Client: My target is bL9, a protein of the bacterial large ribosomal subunit. Its sequence is: MKIILLKDIPKVGKKYDIKNVADGYALNLLIPKGLAQIATSQSEKNIELMKSKDMVERKIQVELLLKNLEVIKTLVINLKEKANEKGHLFAGITKERLVEEIIKTARLNLDPESIILEKPIKEIGEYKVAVEVLGKRAEFAVVVEAK

My starting minibinder, 83 residues long, is: SEQEERRRRLRRYGRKIIRAVREGDQEDALVILVRLSDNEPNYDLINELFDAVYEYIESGQSPEDFEEFERKVNELIEEAKRQ

Predicted complex (target, then binder):
Amino acid sequence: MKIILLKDIPKVGKKYDIKNVADGYALNLLIPKGLAQIATSQSEKNIELMKSKDMVERKIQVELLLKNLEVIKTLVINLKEKANEKGHLFAGITKERLVEEIIKTARLNLDPESIILEKPIKEIGEYKVAVEVLGKRAEFAVVVEAK
Amino acid sequence: SEQEERRRRLRRYGRKIIRAVREGDQEDALVILVRLSDNEPNYDLINELFDAVYEYIESGQSPEDFEEFERKVNELIEEAKRQ
């Protein structure tokens, strides 16, 4: 069966290669898992369009990264939390909580794992918190005050 | 000629990409790739260069990882120059 690979598959080929494989392998594994599609005259002609669409998507992702990093650099998150008389918070401020506040303030949806925070913030004060995306770091400010 | 100009562009951008990654500026490497893609007709080259940068970013970024990255970029650029 003639197929077009939709992903790099070890020992079979690279994405967009046209291959002949056993019918059972294609029909029972590759195609159902979205790893390949049946090669037709039309789909073979469309391979260059598929490559172009991949390239455009990657360019858009880079442009979005740059926009998001610029927003993060100017971001200030203001929080008012319950604290004791020594300024210790009753509940620590987690990466997940910071993501929620960033969505509210800047409409940025970040993966909590992108935020560099060793421990939850447990005291009132001013903090600089780093975000790391695609090997680049930007910092935003967090200002924690007592309710 | 246009082909000579393309080969010079590929060589220049290949060096810029490798330098950006060596200096720890992977974002700049991606920006350089976007600029290269504006005038490069070989979409496979562009997509493979993006893959190489992302693979390095997702790696341990050891000296060995950088050497493999540099080798792959140079191979891609040299092969593209012959086309």

Where does it sit?

Consultant: Mainly along a target helix that offers charged Lys51, Arg58 and Lys59 beside nonpolar Met55, Val62, Leu66 and Leu69, with Leu134 and Lys136 nearby. The binder faces this site with its second and third helices. Every structure and change in binding here is predicted, not measured.

Client: The first round puts glutamine in place of Asp25, a loop residue salt-bridged to target Lys136. Is the prediction tighter or looser?

Consultant: Neither; predicted affinity is about the same, so the starting design remains the current lead. Gln25 makes no lasting target contact, which suggests that the bridge contributes little.

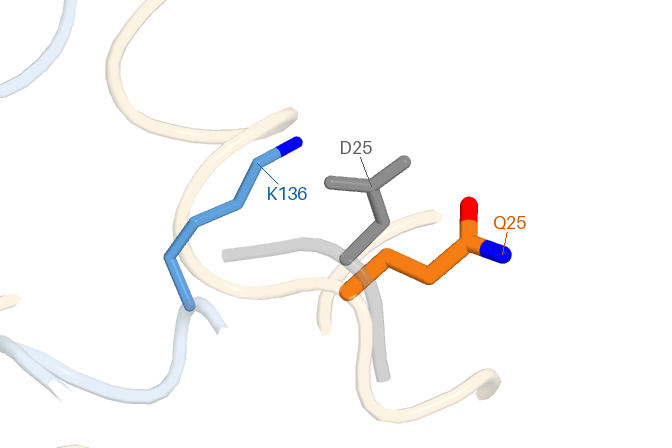
Glutamine in place of Asp25 near target Lys136, with the old side chain gray, the new one orange and target residues blue. In every panel, a dashed line is a polar contact in that particular model; some don't hold up in repeat predictions, and the text doesn't count them.

Client: In helix 2, Glu27 lies against target Leu66, Leu69 and Lys136, forming a salt bridge with the lysine. Can I order proline there without losing binding?

Consultant: Yes, binding is predicted to improve, and this becomes the current lead. Pro27 gives up the bridge and touches target Leu65, Leu69 and Lys136. A nonpolar ring probably suits those leucines better than a charge, and proline is often tolerated near a helix's start.

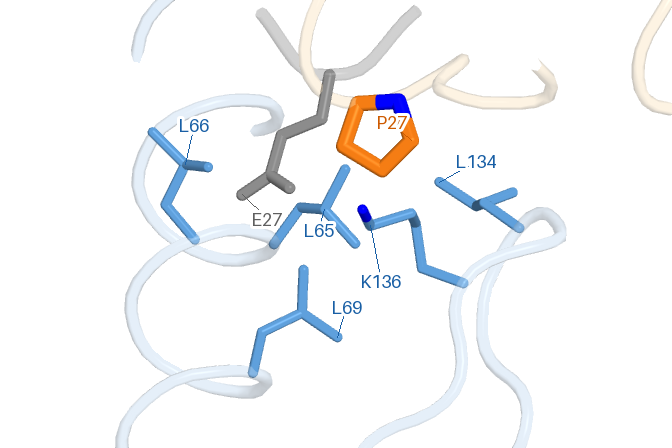
Proline in place of Glu27, with target Leu65, Leu66, Leu69, Leu134 and Lys136.

Client: In helix 3, Tyr43 touches target Tyr16, Lys51 and Met55 and hydrogen-bonds to Asp54. Does tryptophan in its place make the binder stickier?

Consultant: No, far less sticky in the prediction. Trp43 meets target Ser52 and Met55, while binder Asp44 gains a salt bridge to target Lys51. The larger ring may be unable to sit as tyrosine does, and the Asp54 bond is lost.

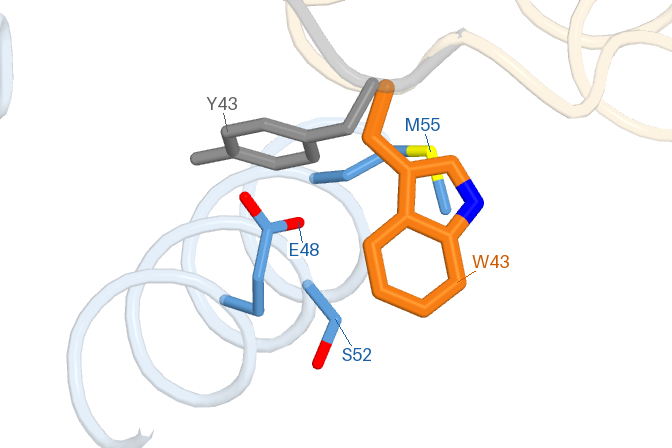
Tryptophan in place of Tyr43, with target Glu48, Ser52 and Met55 and the old binder laid onto the new pose.

Client: Quick check on methionine in place of Phe50, which rests against target Arg58 from helix 3: gain, loss or wash?

Consultant: A large predicted loss, with no reliable placement of the binder. A flexible chain may lack the support that a flat ring gives against arginine.

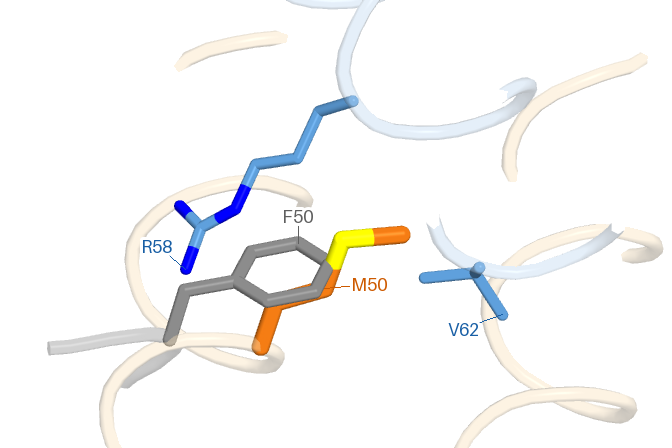
Methionine in place of Phe50, with target Arg58 and Val62.

Client: Next come leucine in place of Gln26, glutamine in place of both Ser37 and Asn47, and aspartate in place of Tyr54. In helix 2, Gln26 grazes target Leu134 and Gly135, and Ser37 grazes Lys59. In helix 3, Asn47 hydrogen-bonds to target Arg58, and Tyr54 brushes Arg58 and Val62. Tighter or looser?

Consultant: Much looser, by prediction. The modelled complex is too uncertain to read contacts from, and no single mutation can take the blame.

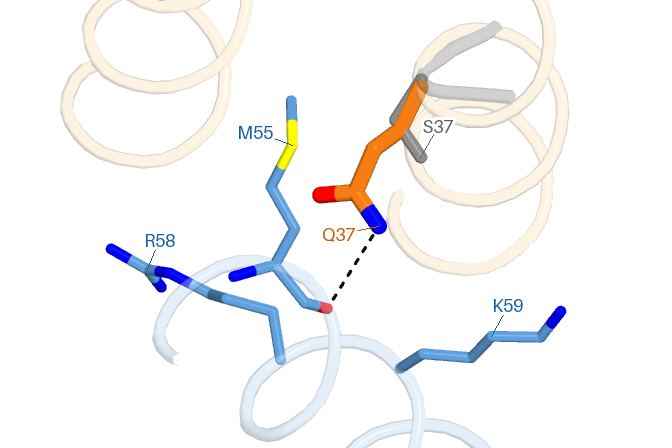
Glutamine in place of Ser37, with target Met55, Arg58 and Lys59.

Client: Can I safely order just phenylalanine in place of Tyr54, the residue brushing target Arg58 and Val62?

Consultant: Yes, binding is expected to improve, and Phe54 joins Pro27 in the current lead. It settles against target Val62 and Leu65. Binder Leu30 gains target Leu66 and Leu134, and the backbone of binder Asn47 bonds to Arg58, though binder Val34 loses Lys59 and Val62. Removing the hydroxyl likely lets the ring fit this nonpolar patch better.

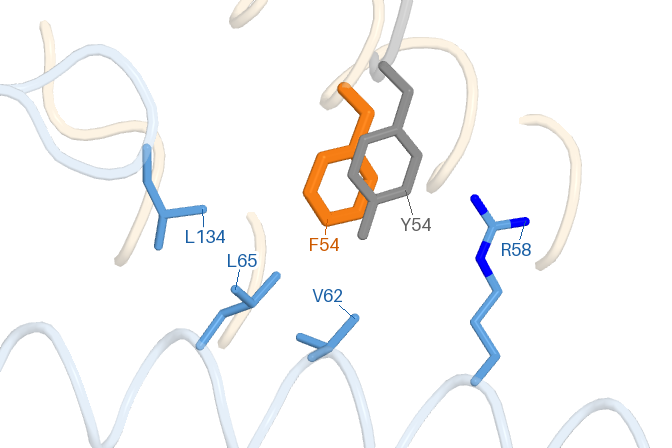
Phenylalanine in place of Tyr54, with target Arg58, Val62, Leu65 and Leu134.

Client: Phe50 now touches target Arg58 and Val62. Does leucine in its place make the binder stickier?

Consultant: No, it is modelled as far less sticky. Leu50 keeps Arg58 but loses Val62. Binder Tyr43 also loses its packing against target Tyr16 and Asp54, although binder Val34 regains Lys59. Leucine is nonpolar, but probably lacks the ring's reach and shape.

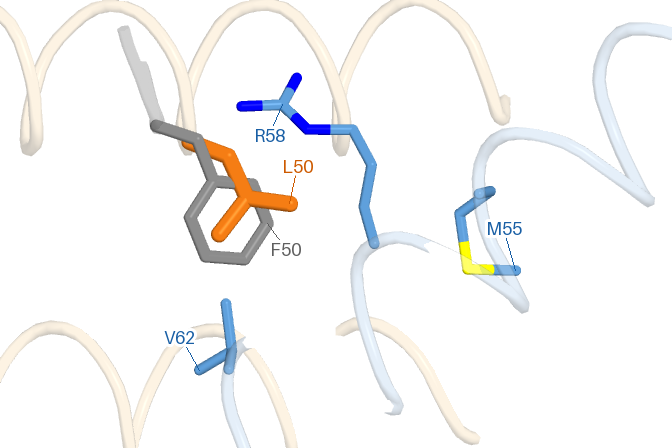
Leucine in place of Phe50, with target Met55, Arg58 and Val62.

Client: Asn47 hydrogen-bonds to target Arg58 through both side chain and backbone. Tyrosine in its place: gain, loss or wash?

Consultant: A large computed loss, leaving no dependable binding arrangement. The bulky ring may crowd a spot where a small amide pairs neatly with arginine.

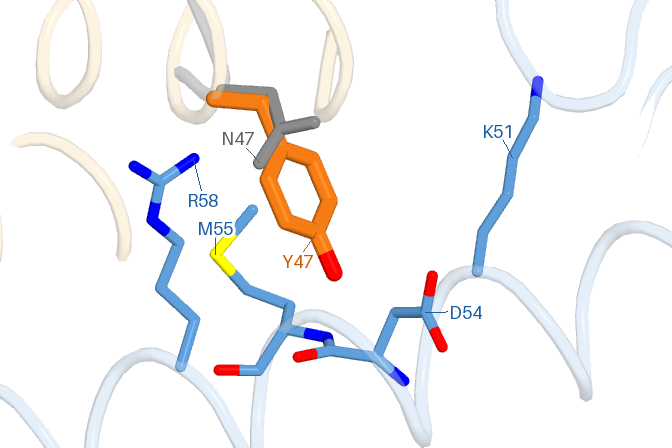
Tyrosine in place of Asn47, laid onto the earlier design's pose, with target Lys51, Asp54, Met55 and Arg58.

Client: This round has serine in place of Gln26, isoleucine in place of Pro27, lysine in place of Asp38 and glutamate in place of Asp44. Gln26 skims target Leu134 and Gly135, and Pro27 touches Leu69, Leu134 and Lys136. Asp38, in helix 2, bridges to target Lys59, while Asp44, in helix 3, sits near the like-charged target Asp17. Tighter or looser?

Consultant: Far looser in the prediction, with no clear docking position. Lys38 could repel target Lys59, but its effect cannot be separated from the others.

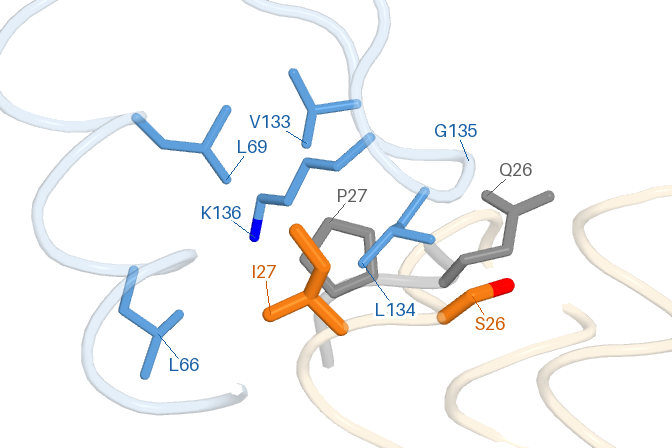
Isoleucine in place of Pro27 and serine in place of Gln26, with target Leu66, Leu69 and Val133 through Lys136.

Client: Consider phenylalanine in place of Leu30, arginine in place of Tyr43, alanine in place of Asn47 and glutamate in place of Gln61. Leu30, in helix 2, touches target Val62, Leu66 and Leu134. Tyr43 meets target Tyr16, Lys51, Asp54 and Met55, Asn47 bonds to target Arg58, and loop residue Gln61 grazes target Gly135. Can I order this without losing binding?

Consultant: No, predicted binding drops sharply, and the binder's position becomes uncertain. Disturbed packing and the missing Asn47 amide are both plausible causes, neither isolated here.

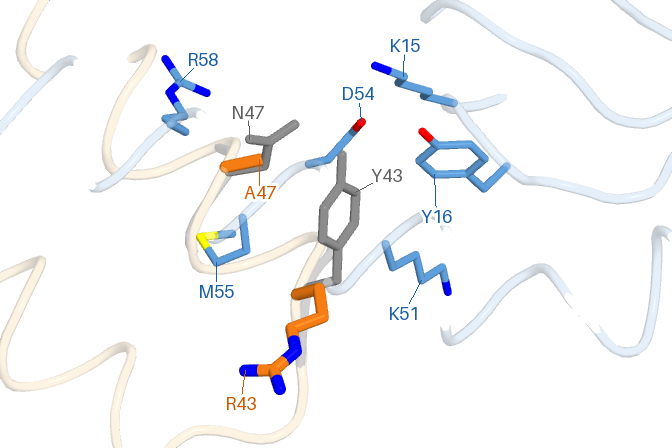
Arginine in place of Tyr43 and alanine in place of Asn47, laid onto the earlier design's pose, with target Tyr16, Lys51, Asp54, Met55 and Arg58.

Client: What about alanine in place of Gln26, arginine in place of Glu48, isoleucine in place of Phe50 and proline in place of Ser62? Gln26 skims target Leu134 and Gly135, Glu48 bridges from helix 3 to target Lys14, and Phe50 touches target Arg58 and Val62. Ser62, in a loop, has no regular partner. Stickier?

Consultant: No, far less sticky as computed, with no trustworthy complex. Losing the Phe50 ring fits the earlier losses, and arginine could repel target Lys14, but their shares are unknown.

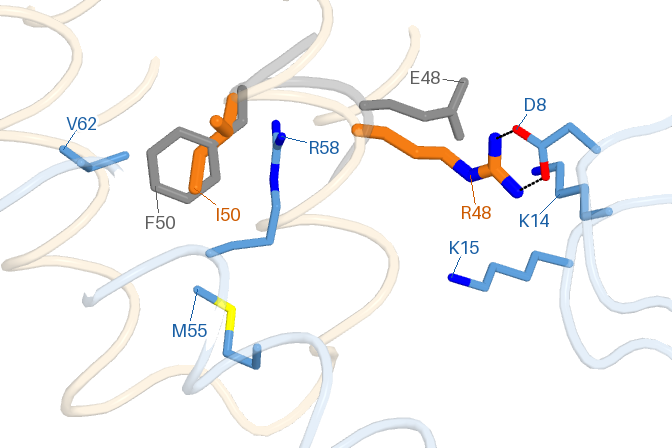
Isoleucine in place of Phe50 and arginine in place of Glu48, with target Asp8, Lys14, Lys15, Met55, Arg58 and Val62.

Client: Tyr43 lies against target Tyr16, Lys51, Asp54 and Met55, hydrogen-bonding to Asp54. Valine in its place: gain, loss or wash?

Consultant: A predicted loss. Val43 keeps only Lys51 and Met55. Binder Asp44 leaves target Asp17 and bridges to Lys51, binder Asn47 gains Met55 but loses its side-chain bond to Arg58, and binder Leu30 loses Leu66. The new contacts apparently fail to repay those lost with the shorter side chain.

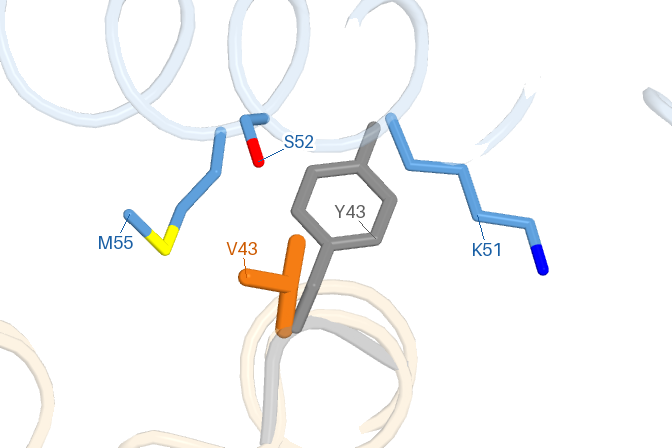
Valine in place of Tyr43, with target Lys51, Ser52 and Met55 and the old binder laid onto the new pose.

Client: Leu30 nestles among target Val62, Leu66 and Leu134. Is the binder tighter or looser with tyrosine in its place?

Consultant: Much looser by prediction, without a convincing bound structure. Tyrosine may be too large or too polar for that greasy patch.

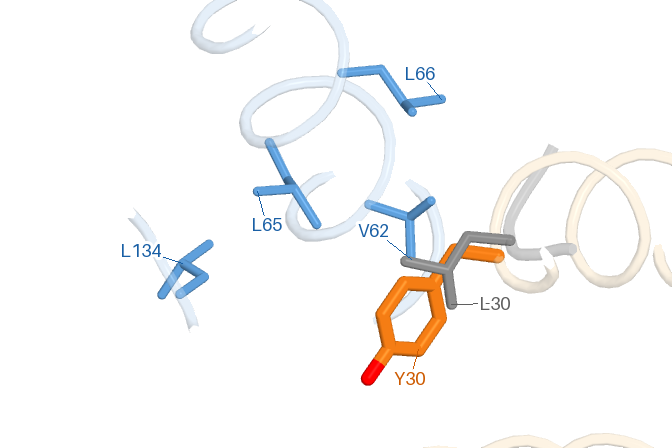
Tyrosine in place of Leu30, with target Val62, Leu65, Leu66 and Leu134.

Client: Methionine in place of Phe50 comes up again, now with Phe54 present and Phe50 touching target Arg58 and Val62. Is it safe to order?

Consultant: No, binding is expected to fall steeply. Met50 keeps both partners, so its own contacts don't explain the drop. Binder Leu30 loses target Leu66, and Tyr43 trades packing against target Tyr16 and Asp54 for Ser52, though Val34 regains target Lys59 and Val62. Perhaps the ring helps seat the wider interface.

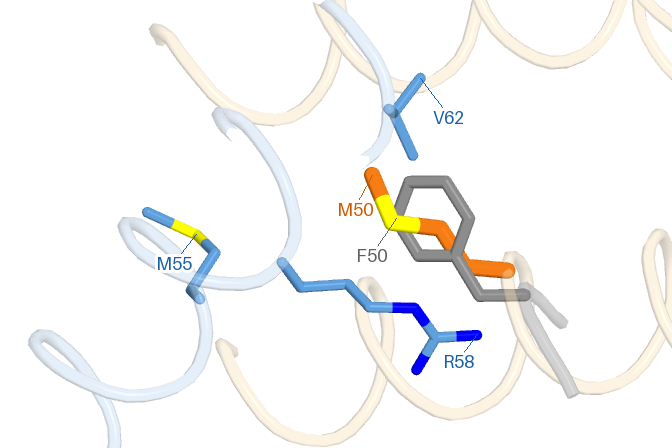
Methionine in place of Phe50, with target Met55, Arg58 and Val62.

Client: Now take leucine in place of Pro27, alanine in place of Val31, valine in place of Tyr43 and arginine in place of Lys72. Pro27 touches target Leu69, Leu134 and Lys136, and Val31, also in helix 2, touches target Leu66. Tyr43 meets target Tyr16, Lys51, Asp54 and Met55, while Lys72, in helix 4, has no stable target contact. Stickier?

Consultant: Yes, predicted to be stickier, and all four enter the current lead. Leu27 reaches target Leu65, Leu66, Leu69, Leu134 and Lys136, and the backbones of binder Gln26 and Leu27 hydrogen-bond to that of Leu134. Ala31 keeps target Leu66, Val43 keeps target Lys51 and Met55, and Arg72 stays unengaged. Binder Val34 regains target Lys59, while Leu30 loses target Leu66 and Leu134.

Leu27 is a plausible contributor, especially as Val43 alone is unfavorable, but no variant isolates it.

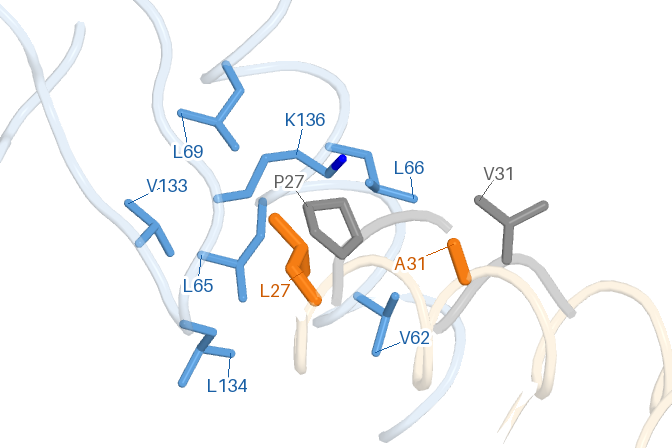
Leucine in place of Pro27 and alanine in place of Val31, with target Val62, Leu65, Leu66, Leu69, Leu134 and Lys136.

Client: Then there is histidine in place of Leu27, isoleucine in place of Asp28, and threonine in place of both Val34 and Asn47. Leu27 holds the target's leucine cluster and Lys136. Along helix 2, Asp28 grazes target Lys136, and Val34 touches Lys59 and Val62. Asn47 touches target Met55 and bonds to Arg58 and the Lys51 backbone. Gain, loss or wash?

Consultant: A large predicted loss, with no credible placement. More polar side chains at binder positions 27 and 34 may spoil the packing, though any of the four could contribute.

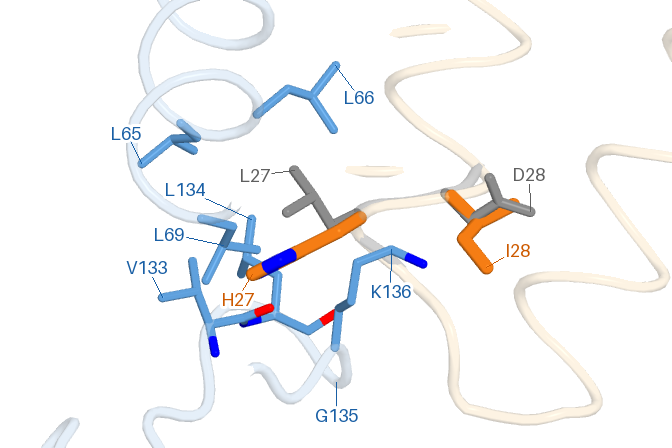
Histidine in place of Leu27 and isoleucine in place of Asp28, laid onto the earlier design's pose, with target Leu65, Leu66, Leu69 and Val133 through Lys136.

Client: Which design comes out best overall?

Consultant: The one carrying Leu27, Ala31, Val43, Phe54 and Arg72. It is predicted to bind far better than the start, with a confidently modelled interface. Its sequence is: SEQEERRRRLRRYGRKIIRAVREGDQLDALAILVRLSDNEPNVDLINELFDAVFEYIESGQSPEDFEEFERRVNELIEEAKRQ

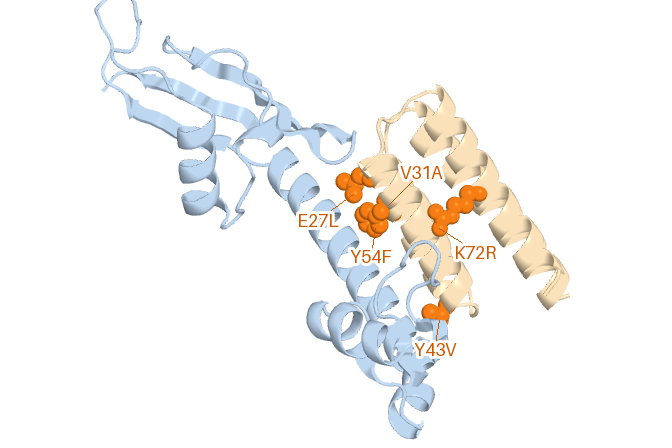
The whole final complex, with the target pale blue, the binder pale orange and side chains that differ from the start as orange spheres.

Client: So what does this target want from a binder?

Consultant: The predictions favor well-fitted nonpolar side chains, bordered by acids that meet the target's positive charges. On helix 2, that means Leu27 against the target's leucine cluster, with backbone bonds to Leu134, and binder Leu30, Ala31 and Val34 covering target Val62 and Leu66.

On helix 3, they favor the Phe50 ring and the small Asn47 amide beside target Arg58, with Ile46 on target Met55 and Ile57 on target Leu134. Phenylalanine beats tyrosine at binder position 54, although its direct contacts do not persist in the final model. At position 43, tyrosine beats tryptophan and valine as single mutations, and valine is carried forward only in combination.

Binder Asp38, Asp44 and Asp51 pair with target Lys59, Lys51 and Arg58 respectively, whereas either starting bridge to Lys136 appears individually expendable. Above all, the predictions argue against replacing Phe50 with methionine or leucine, or putting tyrosine at binder position 30 or 47, or tryptophan at 43.